Nanobody replacements against a YCII-related domain-containing protein

The target is a YCII-related domain-containing protein from leotiomyceta.

Target sequence: MAKHEWMVILKDKPNSLAKRMEVRPEHLKNVLEQEKAGFWLLGGASLDEPVQEGQGPKINGSVMLALSETREEVIEKLKQDVYWTKGVWDVEGIHIFPFKSAIRSGL

Starting nanobody, numbered sequentially along the chain: QLQLVESGGGLVQAGGSMRLSCAASGFIFDLEVGWHRQAPGKQRELVAKIFLRRTYYDDSVKGRFTISRDNTKNTVYLQMNSLKVEDTAVYYCAAGDSWLYRPKTYWGQGTQVTVSS

Modelled complex:
Amino acid sequence: MAKHEWMVILKDKPNSLAKRMEVRPEHLKNVLEQEKAGFWLLGGASLDEPVQEGQGPKINGSVMLALSETREEVIEKLKQDVYWTKGVWDVEGIHIFPFKSAIRSGL
Amino acid sequence: QLQLVESGGGLVQAGGSMRLSCAASGFIFDLEVGWHRQAPGKQRELVAKIFLRRTYYDDSVKGRFTISRDNTKNTVYLQMNSLKVEDTAVYYCAAGDSWLYRPKTYWGQGTQVTVSS
């Protein structure tokens, strides 16, 4: 019954950037819908280095914060994502751990 | 090649309102889309932009201008209220994908907004 916050850290598989960008519109649509439903509280890409002017980000994965009753439910939501189903994420290296927010600024 | 077409500009009295539209020739849901303006003799400046749920407004327009989008029409809007003479400029729509390795920005041709006292 009680919902908890779950931090999710996923690295991309090697050489997956092209596939990530190919399916990104579908991924963004899905996570926005789930955020609207109150499931995702935070989401973004992890990078190899800070963004440089005139260059795109050097994406190496995803970091997200879920609001969910269980770790298993978080995994089930992740499995619905094209980054999981099309092999962008290195799912065997997933980190999911409980989190307790103290502060969070808006975008 | 994404194309952007602005419309809705014209002449308006100070204190009035106007809505600009930016129609895109293709899908823009996953792009940063924004409005820039250029007054005579000045450099082009960012006015507002939108990406997913994130919006940005230049301090000179906060509280007066609102950016929004309609993804079913591939269209972005700029609602401009409480217009001032200082808002007179050519307004350009811009769209880009800052997530690409080499980002590219697409520009419209611009629409004139003239605010008379």

Nothing here is measured: all structures and effects on binding are a model's predictions.

What happens in round 1 with binder replacements D30->T, R53->S, D97->E and Y101->N? In CDR1, D30 grazes target R24, P25 and L28; in CDR2, R53 packs against target L32 and salt-bridges E35; in CDR3, D97 salt-bridges target R24 and Y101 shares a backbone hydrogen bond with target G56.

The modelled interface deteriorates sharply, leaving no reliable pose. Disturbing the charge pairs may contribute, but no single replacement can be blamed.

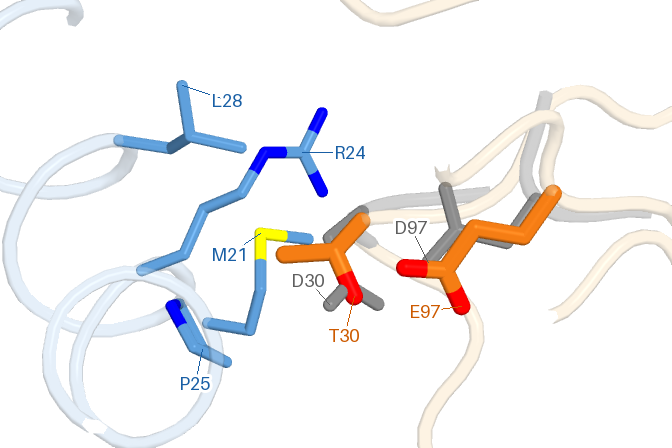
D30->T and D97->E overlaid on the parent's pose, old side chains gray and new orange, with target M21, R24, P25 and L28 blue. Only one of the repeated predictions is pictured each time, with dashes for its possible hydrogen bonds; the discussion ignores those that don't recur across predictions.

How does round 2 fare with R53->N and L100->N? Binder R53 pairs with target E35, and the backbone of L100, in CDR3, bonds to target G56.

The modelled interface improves, and this design becomes the parent. N53 still touches target L32 and hydrogen-bonds to E35, while N100 only brushes target G56 and P57. Binder D97 loses its salt bridge, so the contacts offer no clear explanation.

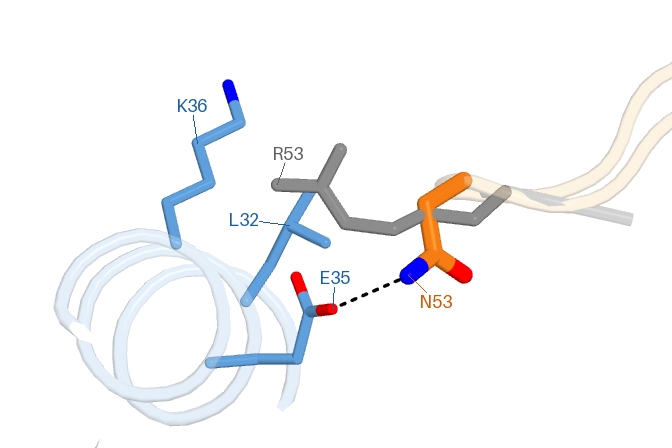
R53->N beside target L32, E35 and K36.

What follows from D30->R and W99->Y in round 3? Binder D30 skims target R24, P25 and L28, while W99, in CDR3, rests against target R24, A45 and I59.

The modelled interface deteriorates greatly, with no dependable placement. Arginine may repel target R24, and tyrosine may fill tryptophan's space poorly.

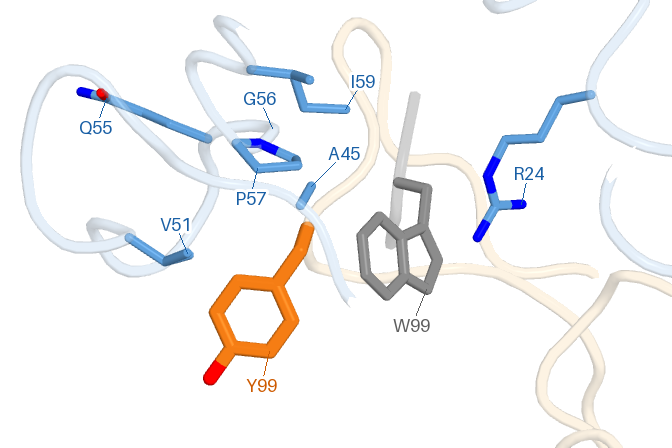
W99->Y overlaid on the parent's pose, with target R24, A45, V51, Q55, G56, P57 and I59.

What does N53->Y do alone in round 4, where the binder's asparagine touches target L32 and bonds to E35?

A large deterioration follows, and the model cannot settle on a pose. The ring may suit this spot less than a small amide.

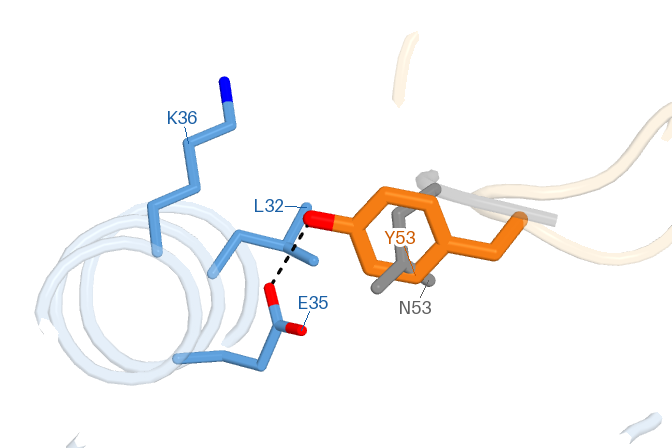
N53->Y near target L32, E35 and K36.

How do F51->Y, N53->R, N100->L and K104->I combine in round 5? Binder F51, in CDR2, grazes target R24, N53 meets target L32 and E35, N100 brushes target G56 and P57, and K104, in CDR3, has no lasting contact.

The modelled interface deteriorates. Y51 hydrogen-bonds to target R24, R53 and L100 recover their original contacts, and I104 stays free. Binder L52 loses its packing against target L28, which might outweigh the added polar bonds.

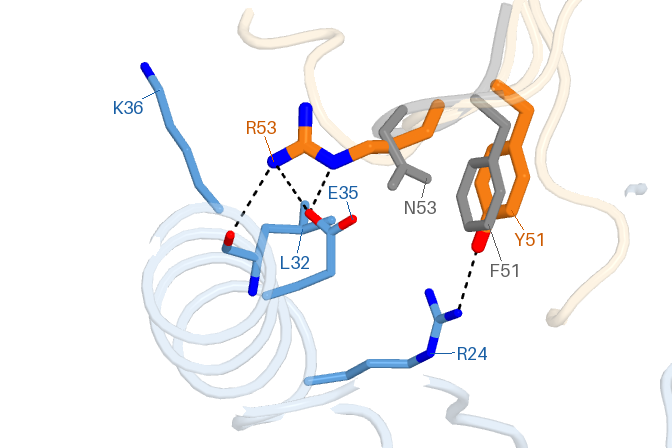
N53->R and F51->Y with target R24, L32, E35 and K36.

What comes of Y101->P in round 6, given that the binder's tyrosine holds target G56 through its backbone?

The modelled interface improves, and P101 is carried forward. It keeps the backbone bond and adds packing against target M21. Proline can still accept a hydrogen bond at its carbonyl, and its nonpolar ring probably suits methionine while stiffening CDR3.

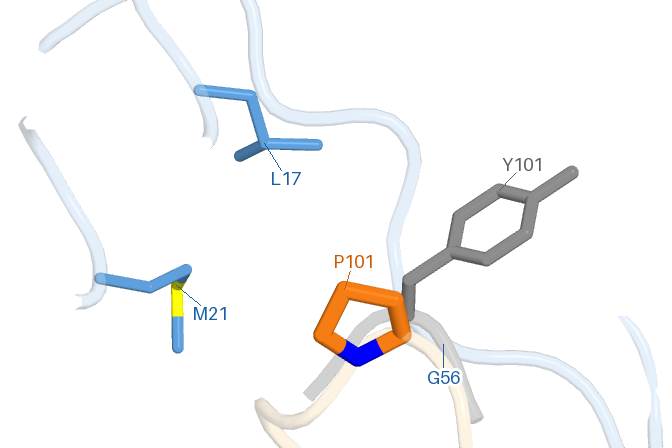
Y101->P beside target L17, M21 and G56.

What about N53->Y with S98->E in round 7? Binder N53 contacts target L32 and E35, and S98, in CDR3, lightly touches target G56 and P57.

The modelled interface deteriorates steeply. Y53 packs against target L32 and E35 and keeps the hydrogen bond, while E98 remains peripheral, so the contacts leave the decline unexplained.

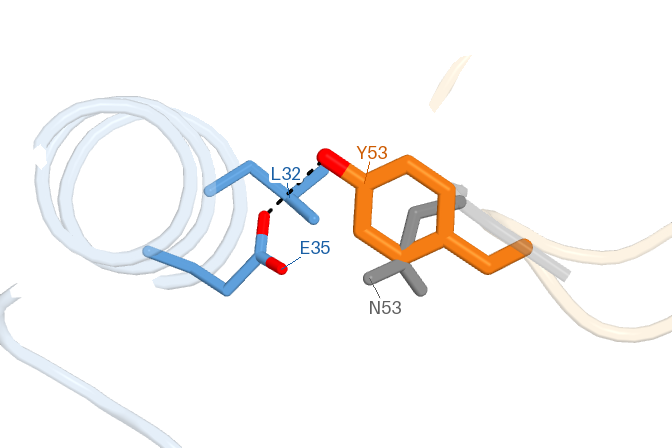
N53->Y with target L32 and E35.

Does G96->Y matter in round 8, at a binder CDR3 position without steady target contact?

The modelled interface is essentially unchanged, and the parent stays. Y96 finds no partner either, suggesting there is room for a ring but little to gain.

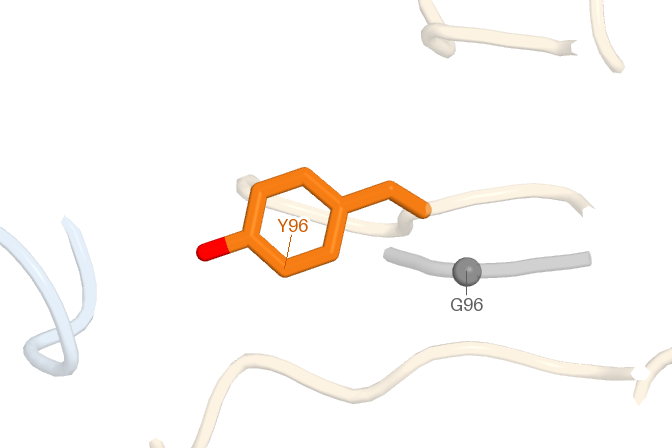
G96->Y, with no target residue near enough to draw.

Where do F29->Q and L52->F lead in round 9? Binder F29, in CDR1, lies on target helix residues L28, K29 and L32, and L52, in CDR2, touches target L28.

Here the modelled interface deteriorates. Q29 keeps only target L32, F52 moves to target L107, and binder N53 loses its helix contacts. Binder D30 gains a salt bridge to target R24 and P103 reaches target G54, apparently too little to offset the lost helix packing.

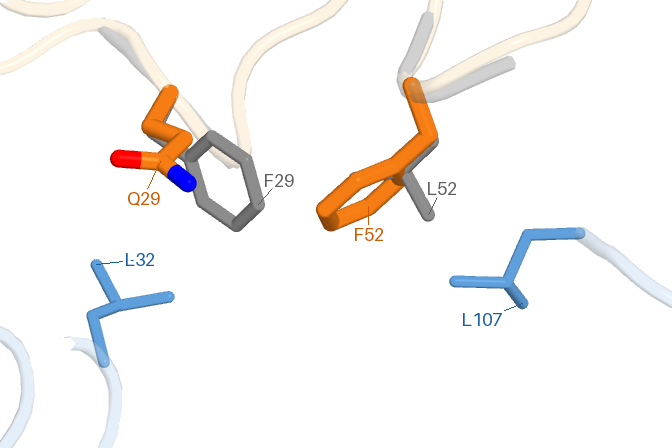
F29->Q and L52->F with target L32 and L107, the old binder overlaid on the new pose.

What results from F29->L, N53->R, W99->F and P101->E in round 10? Binder F29 and N53 line the target helix around L32, W99 meets target R24, A45 and I59, and P101 holds target M21 and G56.

The modelled interface deteriorates severely. L29 and R53 lose target L32, though R53 salt-bridges E35; F99 trades target A45 for P57; and E101 merely grazes target L17 and G56. Binder D30 and F51 gain helix contacts, but P103 leaves target Q55 and G56. Poorer nonpolar packing is a plausible cause.

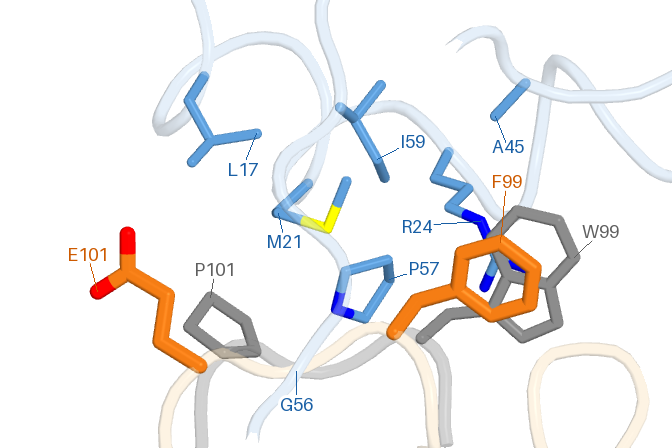
W99->F and P101->E among target L17, M21, R24, A45, G56, P57 and I59.

How does N53->Y behave alone in round 11, now that the parent has P101? Binder N53 still contacts target L32 and E35.

The modelled interface deteriorates. Y53 touches target L32 without bonding to E35, but round 7 keeps that bond and fares worse, so its loss cannot be the whole reason. The comparison also suggests a cost for binder E98 alongside Y53.

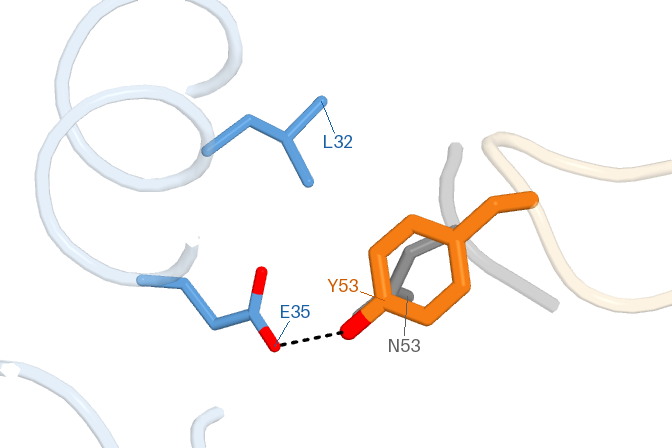
N53->Y next to target L32 and E35.

What is the effect of W99->N in round 12, where the binder's indole lies against target R24, A45 and I59?

The modelled interface deteriorates drastically, and no credible pose remains. A small amide probably cannot replace a broad ring covering nonpolar residues and the flank of an arginine.

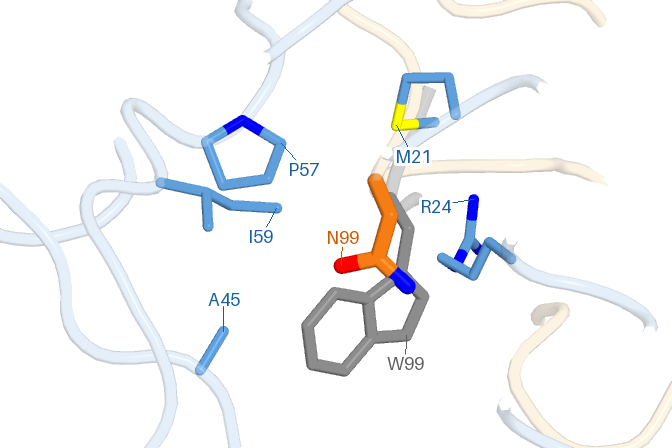
W99->N among target M21, R24, A45, P57 and I59.

What do F51->Y, G96->Y, S98->E and K104->A bring in round 13? Binder F51 grazes target R24, S98 grazes target G56 and P57, and the others lack steady partners.

The modelled interface improves, and all four enter the parent. Y96 brushes target G54, E98 stays peripheral, and Y51 and A104 make no lasting contact. Elsewhere, binder F27, in CDR1, settles onto target L28, K29 and L32, while F29 releases target K29 and N53 leaves the helix for target L107. The benefit seems indirect, through a shifted pose, and belongs to the set.

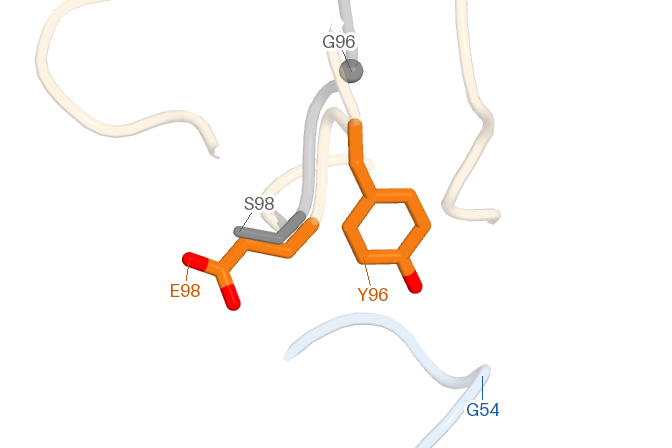
S98->E and G96->Y with target G54.

How does round 14 turn out with F29->Q and N53->R? Binder F29 covers target L28 and L32, and N53 touches target L107.

The modelled interface deteriorates heavily. Q29 keeps only target L32, binder F27 loses target L28 and L32, and L52 loses target L107. R53 salt-bridges target E35, and binder D30 and W99 add packing, but these gains seem unable to replace the aromatic cover on the helix.

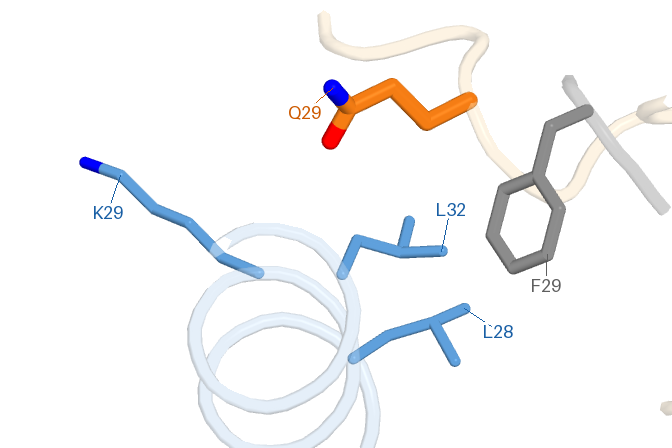
F29->Q beside target L28, K29 and L32.

What happens with L52->F, R54->V, Y96->R and P101->S in round 15? Binder L52 rests on target L107, which R54 grazes; Y96 brushes target G54; and P101 holds target M21 and G56.

The deterioration is large, with no trustworthy modelled pose. Losing proline's packing and rigidity could contribute, though the replacements cannot be separated.

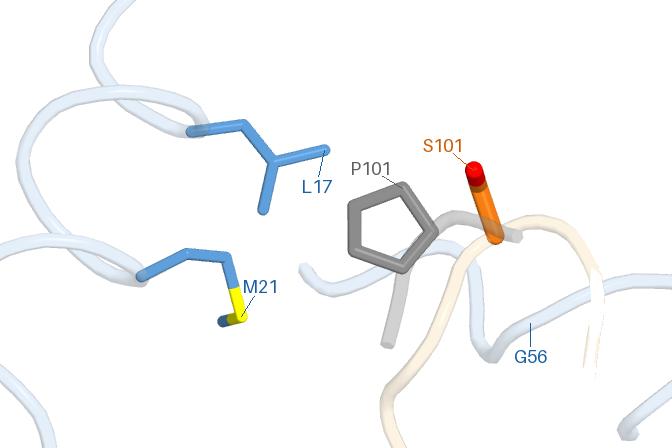
P101->S near target L17, M21 and G56.

What of F27->Q, N53->E, Y96->T and N100->T in round 16? Binder F27 covers target L28, K29 and L32, N53 touches target L107, Y96 skims target G54, and N100 skims target G56 and P57.

The modelled interface deteriorates. Q27 and T96 have no steady partner, T100 stays marginal, and E53 salt-bridges target K36. Binder F29, Y51 and R54 gain contacts, while D30, L52 and P101 lose target R24, L107 and M21 respectively. Lost hydrophobic packing may again outweigh a new charge pair.

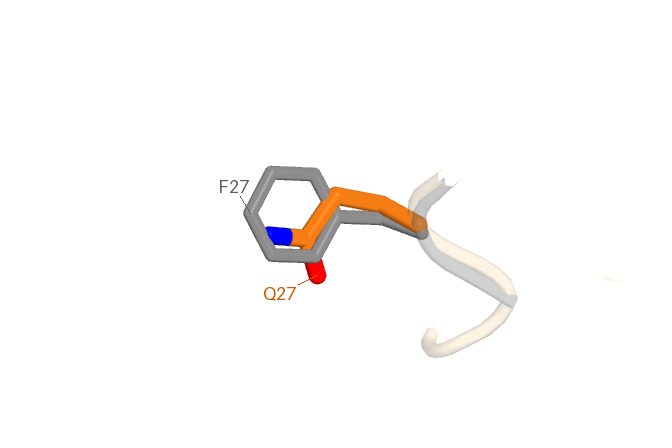
F27->Q, the old binder overlaid on the new pose, with no target residue near enough to draw.

What does N53->R do by itself in round 17, with the binder's asparagine against target L107?

The modelled interface deteriorates. R53 salt-bridges target E35 and bonds to the backbone of target L32, and binder R54 reaches target L107. However, binder F27 loses target L32 and L52 loses target L107, so arginine seems to disturb the packing. Round 14 differs only by Q29 and falls further, which supports keeping F29.

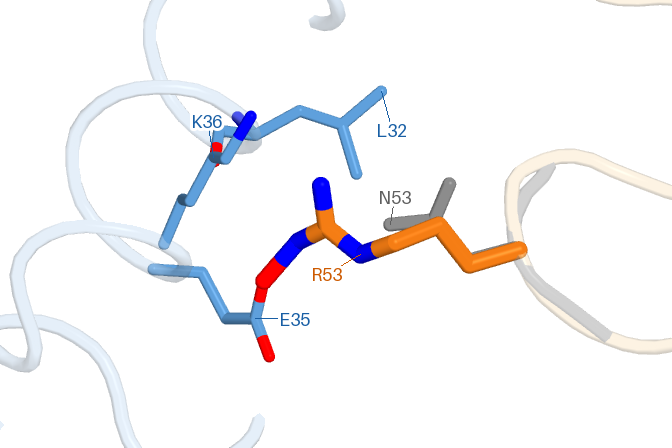
N53->R with target L32, E35 and K36, the old binder overlaid on the new pose.

The best design comes from round 13 and carries F51->Y, R53->N, G96->Y, S98->E, L100->N, Y101->P and K104->A. Its modelled interface improves greatly on the start and is predicted with moderate confidence.

Final sequence: QLQLVESGGGLVQAGGSMRLSCAASGFIFDLEVGWHRQAPGKQRELVAKIYLNRTYYDDSVKGRFTISRDNTKNTVYLQMNSLKVEDTAVYYCAAYDEWNPRPATYWGQGTQVTVSS

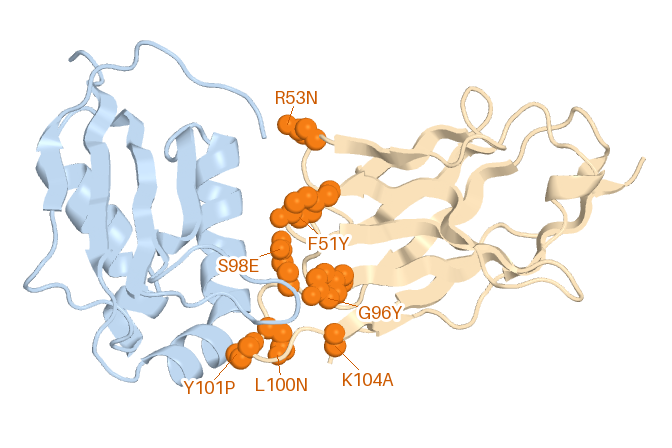
The final complex, target pale blue and binder pale orange, with side chains that differ from the start as orange spheres.

The predictions favor a binder that covers this target's nonpolar surfaces with rings. Binder F27 and F29 cover target L28 and L32, W99 spans target R24, A45 and I59, P101 joins target M21 and G56, and P103 lies along target G54 to G56. Around these, acidic binder D30 pairs with target R24, while L52 and a compact N53 meet target L107. The predictions disfavor shrinking W99, making F29 polar, or putting tyrosine or arginine at binder position 53, even when arginine adds a salt bridge.